# Antibody Fv variants against an archaeal DUF4258 protein

The binder covers a mostly helical surface of an archaeal DUF4258 domain-containing protein, where hydrophobic side chains lie among charged ones beside a strand.

Target sequence: MNVSKFEINIKRHALERAMQRGVTPDMIEATIYGGKIIKHAKNHLKFIKQYKNFKVICIDRIQGEKIIIVTIEVYKK

Starting Fv: VH: QVQLVQSGAEVKKPGASVKVSCKAFGYDTDHYQIHWVRQAPGQGLEWVGWIFMLNNDTKYAQKFQGRVTMTRDTSISTAYMELSRLRSDDTAVYYCARLYGPGTKKFYYVWGQGTMVTVSS VL: DIQMTQSPSSVSASVGDRVTIACRASQDISDELNWYQQRPGKAPQLLIYAASWLFSGVPSRFSGSGSGTDFTLTINSLQPEDFATYYCQQTYSYPWTFGGGTKLEIK

Predicted complex (target, then binder):
């Protein structure tokens, strides 16, 4: 799947909560464009980026040529 | 932690060219834009243009079209801005900034330290 | 091109004061407006994006409001480190343009 061909939309509260939890804009970009892609259910994706001491997960929906990121989570190892 | 580090100050004569570099540290994707913004001494901020690091696409403000060229070298995570046919009113600090691009909300979340370019006879 | 008009051009205030800075766009830009702080000799730093969204790590005494053409940055309970110049920026259409700046001086 070529994520670069989609328009990315991020829900306001997903972005706000991510930044409050220390997920920086560059981590979000790296997760979307360089993370592992897991497809589950129709029109649902996850992007997963593993860092040394934590991972970032974007939980997404596909809508046409858009990927809508509805939740961004961070998990410590 | 991400940061942008720019090349050092330049002194040029009118008619010359200058090439400023902007090296990115702490990045692991090329899917981002580097914007160039300049600030004349004691003045406000002026957008020059951007380059997309992934594919080398560019966009320039019309007032710089034909005088500015933006390039990049992804192997060293570096963007360049070259401005030609310099004149005294090109004297400014030139900043690079990384655009947060995903979604509809756009902002510069990392800036370089700035590069002073002085154009004088 | 979209002109961004900031007012006032300068303001002098005391620590603890509340300061309000206005930014007006020459046409409707929805909420596509950012606020930056520039300390003397330093690069600008993001404070507010999308008119009212506080950037990570920015003190809560900063807030933004507005949409369309009229926008406001408010600084509650000024601190000595808030001495700086403040710029608004529209990202609605190219060329992206900045306001002329507001210099905040602390008495």
């Amino acid at each position: 799947m070529n994520v670069s061909k989609f328009e990315i939309n991020i829900k306001r509260h997903a972005l706000e909560r991510a930044m409050q939890r220390g997920v920086t804009p560059d981590m979000i970009e790296a997760t979307i464009y360089g993370g592992k892609i897991i497809k589950h259910a129709k029109n649902h994706l996850k992007f997963i980026k593993q860092y040394k001491n934590f991972k970032v997960i974007c939980i997404d929906r596909i809508q046409g040529e858009k990927i809508i990121i509805v939740t961004i989570e961070v998990y410590k190892k | 932690q991400v940061q942008l580090v720019q090349s050092g100050a330049e002194v040029k004569k009118p008619g010359a060219s200058v090439k400023v570099s902007c090296k990115a540290f702490g990045y692991d994707t090329d899917h981002y834009q580097i914007h160039w913004v300049r600030q004349a001494p004691g003045q406000g901020l002026e957008w020059v243009g951007w380059i997309f690091m992934l594919n080398n696409d560019t966009k320039y403000a019309q007032k710089f079209q034909g005088r500015v060229t933006m390039t990049r070298d992804t192997s060293i995570s570096t963007a360049y801005m070259e401005l030609s046919r310099l004149r005294s009113d090109d004297t400014a600090v030139y900043y690079c900034a990384r655009l947060y691009g995903p979604g509809t909300k756009k902002f510069y979340y990392v800036w370089g330290q700035g590069t002073m370019v002085t154009v004088s006879s | 091109d979209i002109q961004m008009t900031q007012s006032p051009s300068s303001v002098s205030a005391s620590v603890g004061d509340r300061v309000t800075i206005a930014c007006r766009a020459s046409q409707d830009i929805s909420d596509e407006l950012n606020w930056y702080q520039q300390r003397p000799g330093k690069a600008p730093q993001l404070l507010i994006y999308a008119a009212s969204w506080l950037f990570s790590g920015v003190p809560s005494r900063f807030s933004g409001s507005g949409s369309g053409t009229d926008f406001t940055l408010t600084i509650n309970s000024l601190q000595p480190e808030d001495f700086a110049t403040y710029y608004c920026q529209q990202t609605y259409s190219y060329p992206w343009t900045f306001g002329g700046g507001t210099k905040l001086e602390i008495k």

Structures and outcomes are computed rather than measured, with each effect drawn from comparing predicted interfaces. Numbering is sequential along each chain. Binder residues are marked VH or VL, and all others belong to the target.

At the start, VH covers target Pro25 to Tyr33 and reaches the strand at Ile8, while VL rests on Arg12, Leu15 and Met19. Each design is compared with the parent sequence, the best one so far.

## VH T29Y

Our model estimates that VH T29Y leaves binding about the same. In CDR-H1, threonine touches target Ala30. Tyrosine keeps that contact, reaches Tyr33 and hydrogen bonds to Glu29, yet the wider footprint brings no clear benefit. The edit is not kept.

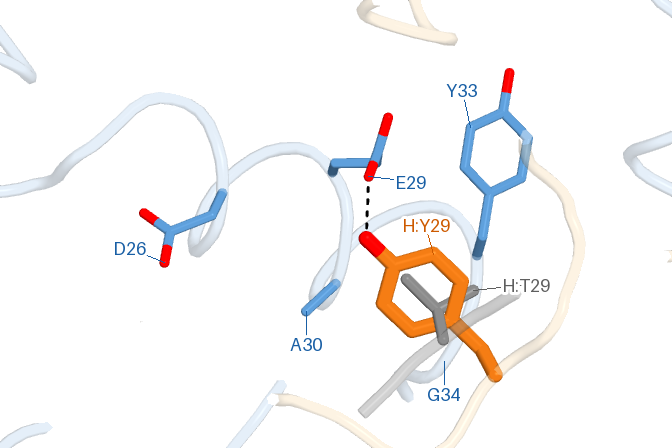
VH T29Y near target Glu29, Ala30 and Tyr33, with the old side chain gray, the new one orange and target residues blue. Dashes in these pictures mark polar contacts in a single prediction; the text goes by what most predictions agree on, which may be fewer bonds.

## VH H31N

The VH H31N edit is predicted to hurt binding badly. This CDR-H1 histidine hydrogen bonds to target Ser4 and lies against Tyr33. With asparagine, the binder cannot be placed reliably, perhaps because a small amide replaces the ring poorly. Histidine stays.

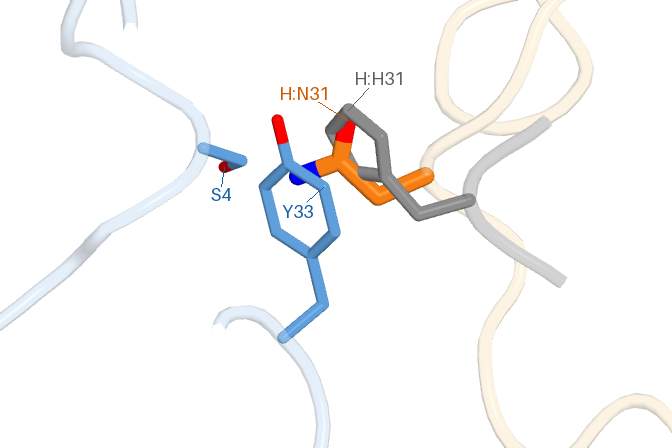
VH H31N beside target Ser4 and Tyr33.

## VH Y109H

If you make VH Y109H, predicted binding drops sharply. The CDR-H3 tyrosine covers target Pro25 and Asp26 and hydrogen bonds to Glu29, whereas the variant's pose is uncertain. Histidine may be too polar a partner for the proline, and the parent sequence stands.

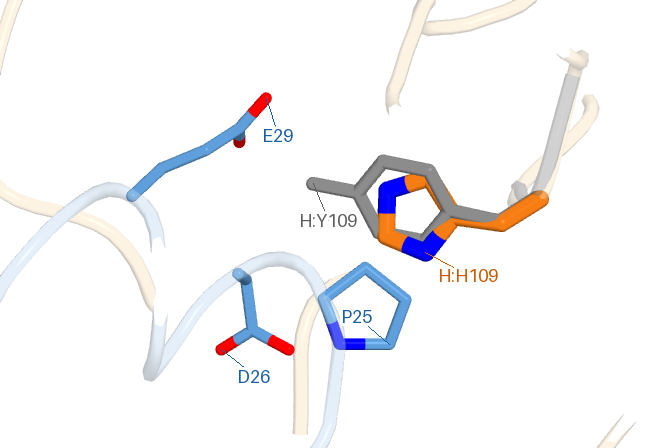
VH Y109H overlaid on the parent sequence's pose, near target Pro25, Asp26 and Glu29.

## VH L54S

Our model finds little change in binding with VH L54S. The CDR-H2 leucine only grazes target Ser4, and serine makes no lasting contact, so there seems to be little to lose here. Leucine is retained.

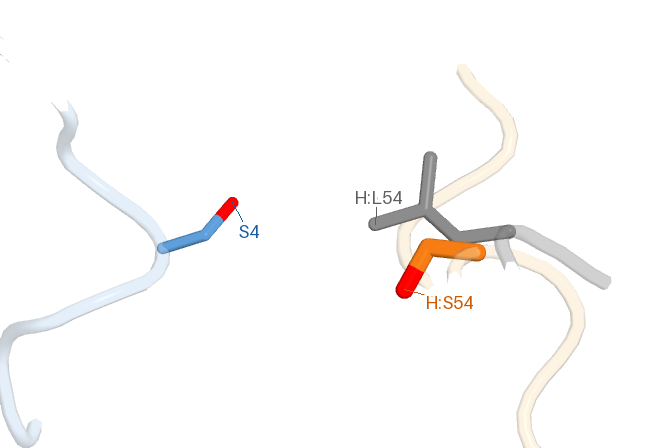
VH L54S near target Ser4.

## VH T29V

The VH T29V edit greatly weakens predicted binding. Threonine rests on target Ala30, but valine yields no dependable pose. The two are nearly the same shape, so a polar group may matter here, although the contacts do not show why. The edit is dropped.

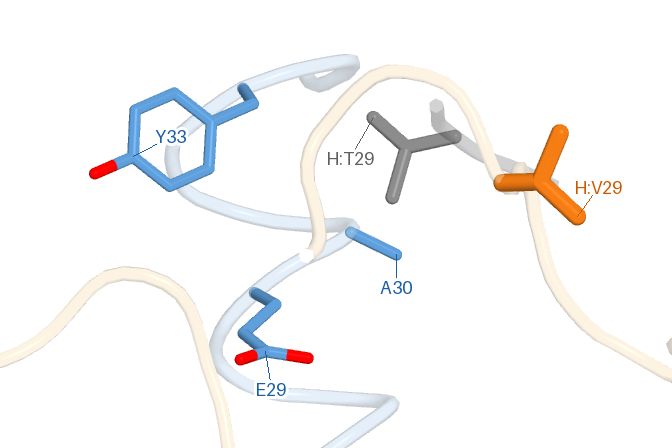
VH T29V overlaid on the parent sequence's pose, near target Glu29, Ala30 and Tyr33.

## VH K105I

With VH K105I, predicted binding goes up. The CDR-H3 lysine has no stable partner, while isoleucine settles against target Arg12 and Leu15. A branched hydrocarbon probably suits the leucine and the arginine's aliphatic stem, and it also removes a positive charge near that arginine. This design becomes the parent sequence.

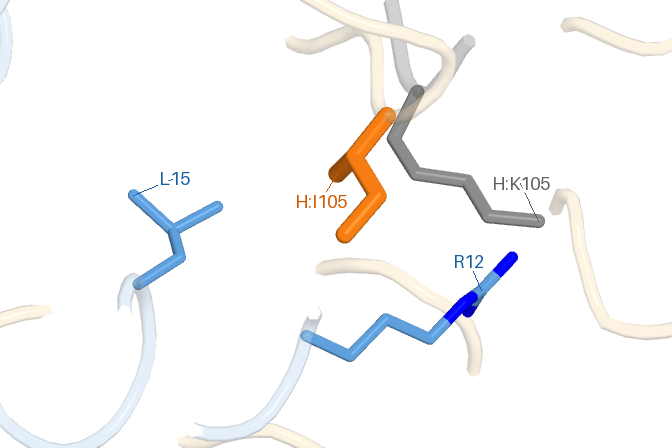
VH K105I beside target Arg12 and Leu15.

## VH Y32H

By our model's estimate, VH Y32H makes little difference to binding. This CDR-H1 tyrosine has no consistent contact. Histidine just brushes target Glu29, which VH Thr29 now also touches. The position appears peripheral, and the edit is not carried forward.

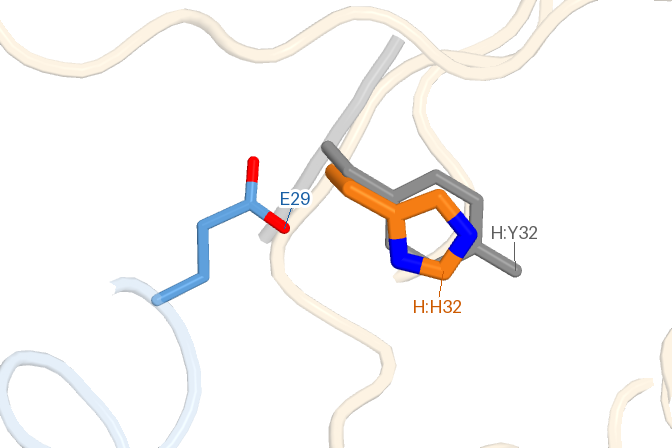
VH Y32H near target Glu29.

## VH P102F

The VH P102F edit is predicted to help binding. In CDR-H3, proline meets target Glu29 and Ile32. Phenylalanine spans from Asn9 and Ile10 on the strand to Ile28 and Glu29 on the helix, plausibly filling the space between them better.

Nearby, VH Arg98 and VH Tyr100 gain polar bonds to target Asp26. VH Tyr100 leaves Leu15, and VH Tyr109 loses its Asp26 contact and its hydrogen bond to Glu29. The edit joins the parent sequence.

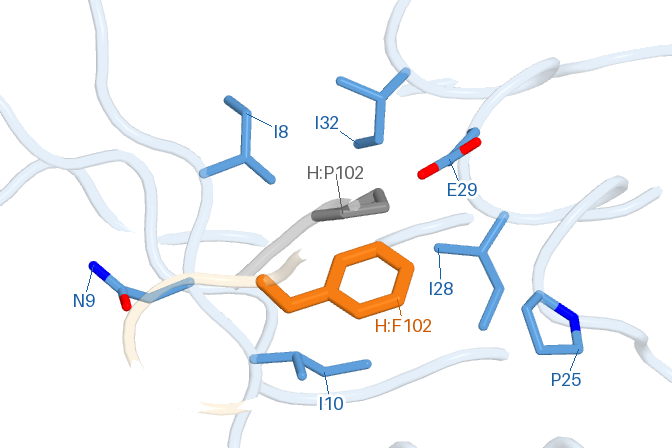
VH P102F among target Asn9, Ile10, Ile28, Glu29 and Ile32.

## VL S56D

If you make VL S56D, computed binding stays put. Serine and aspartate both lean on target Met19 from CDR-L2, and the added charge finds no partner. The parent sequence keeps serine.

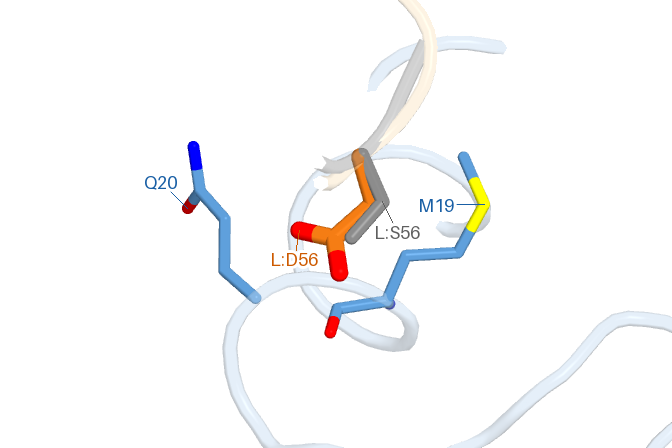
VL S56D beside target Met19 and Gln20.

## VH T29H/VL W53Y

Our model estimates that VH T29H/VL W53Y boosts binding. VH Thr29 only skims target Tyr33 in the parent sequence, while histidine sits against both Glu29 and Tyr33. Neighboring VH His31 gains packing on Ser4 and a hydrogen bond to Tyr33.

In CDR-L2, VL Tyr53 preserves the tryptophan's contacts with target Arg12, His13 and Glu16 and adds a hydrogen bond to His13. Polar rings seem to suit both patches, but neither edit can be credited alone. Both are carried forward.

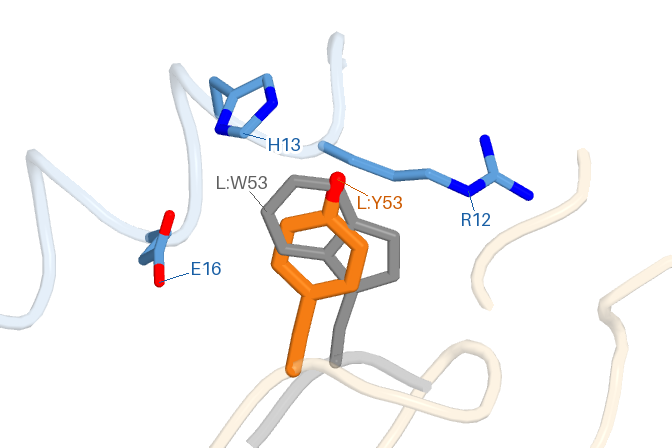
VL W53Y beside target Arg12, His13 and Glu16.

## VH I105D/VL Y49L

The VH I105D/VL Y49L pair severely hurts modelled binding. VH Asp105 trades the isoleucine's packing on target Arg12 and Leu15 for a salt bridge to Arg12, and VH Thr104 loses its hydrogen bond to that arginine. In the framework, VL Leu49 gives up the tyrosine's hold on Leu15 and Met19.

The salt bridge apparently cannot repay the lost hydrophobic cover, though each edit's share is unresolved. Neither is kept.

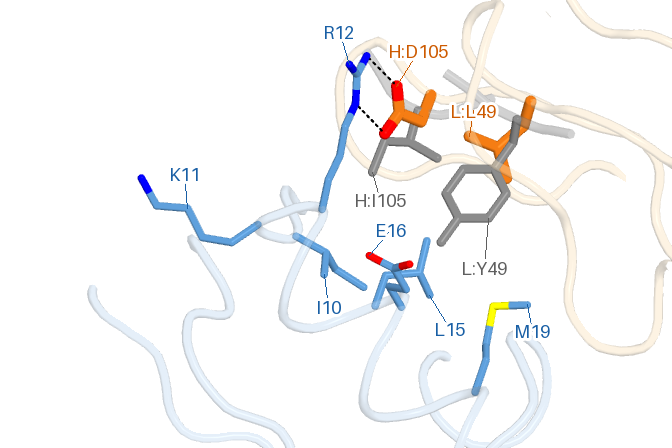
VH I105D/VL Y49L around target Arg12, Leu15 and Met19.

## VH H31I/VL Y53D

With VH H31I/VL Y53D, predicted binding goes down. VH Ile31 still touches target Ser4 and Tyr33 but loses the hydrogen bond to Tyr33. VL Asp53 replaces the ring's packing with a salt bridge to Arg12, placing its charge close to Glu16. Arg12 also loses its bond to VH Thr104 and its packing on VL Ala50, bonding to that alanine's backbone instead.

Repulsion, lost packing and lost hydrogen bonds could all contribute. The parent sequence is unchanged.

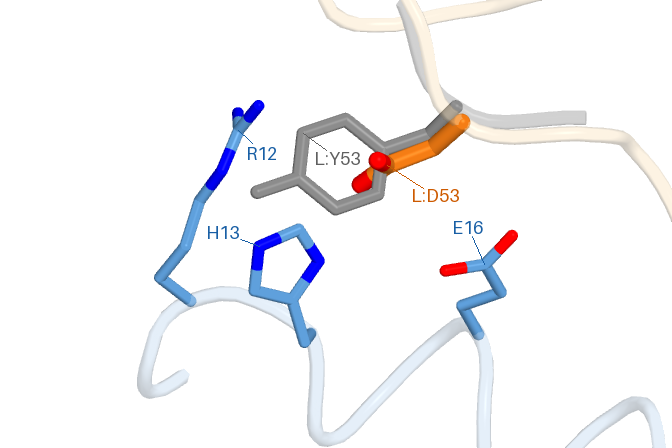
VL Y53D near target Arg12, His13 and Glu16.

## VH Y109L

Our model puts binding about level after VH Y109L. In this parent sequence the tyrosine simply rests on target Pro25, and leucine does likewise. Together with the histidine result, this suggests that hydrophobic contact is what counts, though that edit had an earlier background. Tyrosine stays.

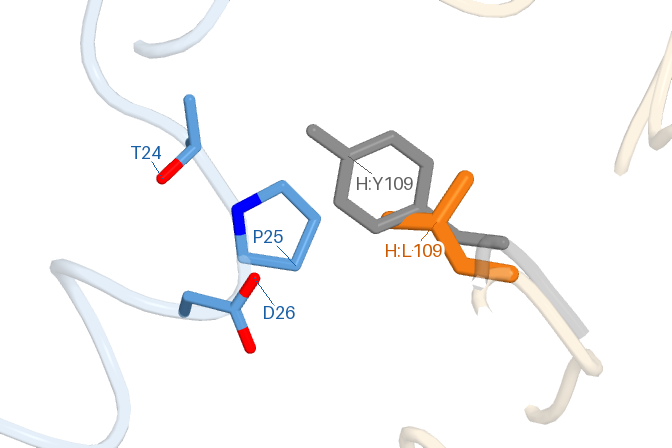
VH Y109L beside target Thr24, Pro25 and Asp26.

## VL Y49A

The VL Y49A edit is expected to hurt binding. Alanine cannot reach target Leu15 and Met19 as tyrosine does. VL Tyr53 and VL Ser56 pick up contacts with those residues, but VH Thr104 and VL Ala50 let go of Arg12, and VL Phe55 leaves Pro25. The ring probably both covers this patch and supports its neighbors, and it is retained.

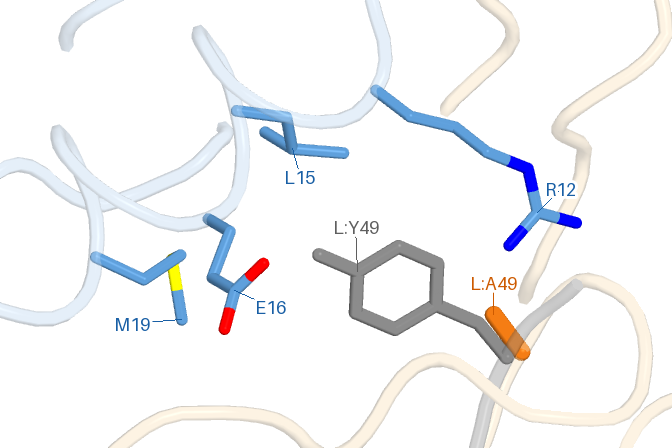
VL Y49A near target Arg12, Leu15, Glu16 and Met19.

## VH H31G

If you make VH H31G, computed binding falls. Glycine gives up the histidine's packing on target Ser4 and Tyr33, along with the hydrogen bond to Tyr33. Like the asparagine result, this points to a preference for a polar ring. The edit is discarded.

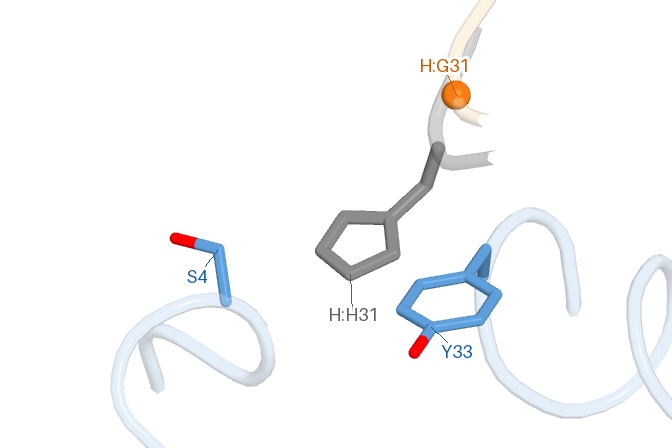
VH H31G beside target Ser4 and Tyr33.

## VH Y100F

Our model estimates that VH Y100F strengthens binding. The CDR-H3 tyrosine contacts target Pro25 and Glu29 and hydrogen bonds to Asp26. Phenylalanine leaves Asp26, keeps the others and adds Ile10, Leu15 and Ile28. Without the hydroxyl, the ring can presumably sit deeper among nonpolar side chains.

VH Phe102 exchanges Ile28 for Ile8, Asn9 and Ile32, while VH Arg98 loses its bridge to Asp26 and VH His31 leaves Ser4. The edit enters the parent sequence.

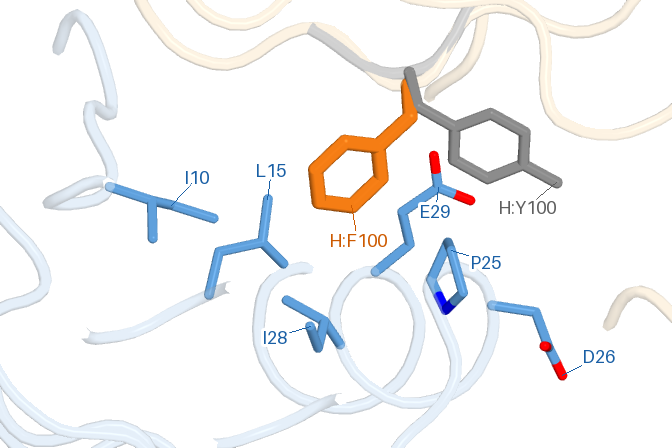
VH Y100F among target Ile10, Leu15, Pro25, Asp26, Ile28 and Glu29.

## VH R98L

The VH R98L edit is about neutral for predicted binding. Leucine at the base of CDR-H3 loses the arginine's salt bridge to target Glu29 and finds no other partner. VH His29 and VH Phe107 also lose contacts. A new hydrogen bond from VH Tyr27 to Glu29 may compensate, but the contacts do not fully explain the tolerance. Arginine stays.

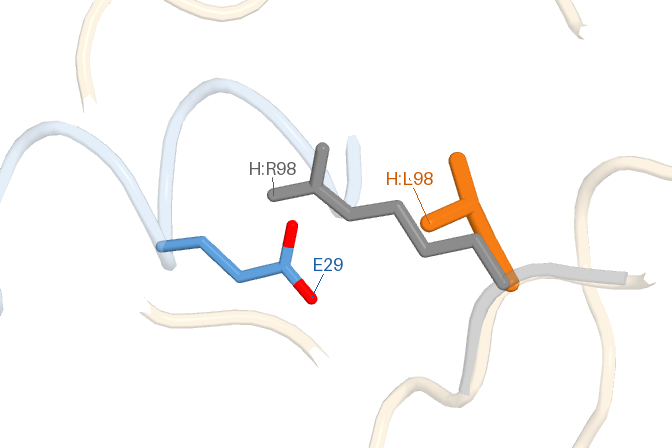
VH R98L near target Glu29.

## VH T29H/Y100F/P102F/K105I with VL W53Y

The best design overall combines these edits. It ranks far above the start, and its interface is predicted with confidence.

Final Fv: VH: QVQLVQSGAEVKKPGASVKVSCKAFGYDHDHYQIHWVRQAPGQGLEWVGWIFMLNNDTKYAQKFQGRVTMTRDTSISTAYMELSRLRSDDTAVYYCARLFGFGTIKFYYVWGQGTMVTVSS VL: DIQMTQSPSSVSASVGDRVTIACRASQDISDELNWYQQRPGKAPQLLIYAASYLFSGVPSRFSGSGSGTDFTLTINSLQPEDFATYYCQQTYSYPWTFGGGTKLEIK

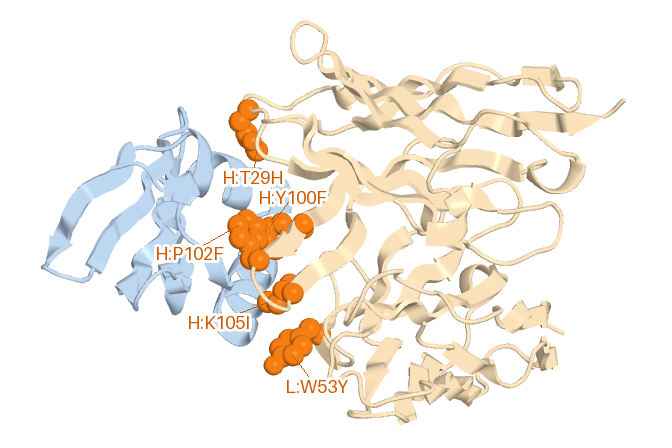
The final complex, with the target pale blue, the binder pale orange and side chains that differ from the start as orange spheres.

The predictions favor a hydrophobic CDR-H3 at the center of this surface. VH Phe100 lies among target Ile10, Leu15, Pro25 and Ile28, VH Phe102 bridges strand and helix, and VH Ile105 covers Arg12 and Leu15. At VH position 109, either tyrosine or leucine serves against Pro25.

Around that center they favor rings: VL Tyr49 over target Leu15 and Met19, VH His31 against Tyr33, and, tested only as a pair, VH His29 by Glu29 with VL Tyr53 by His13.

They disfavor shrinking VL Tyr49 or VH His31, and putting valine at VH position 29 or histidine at VH position 109. Trading packing for charge also looks unpromising, since both designs that bring an aspartate to target Arg12 rank lower, although each carries a second edit. In these models, covering the target's nonpolar side chains appears to count for more than pairing its charges.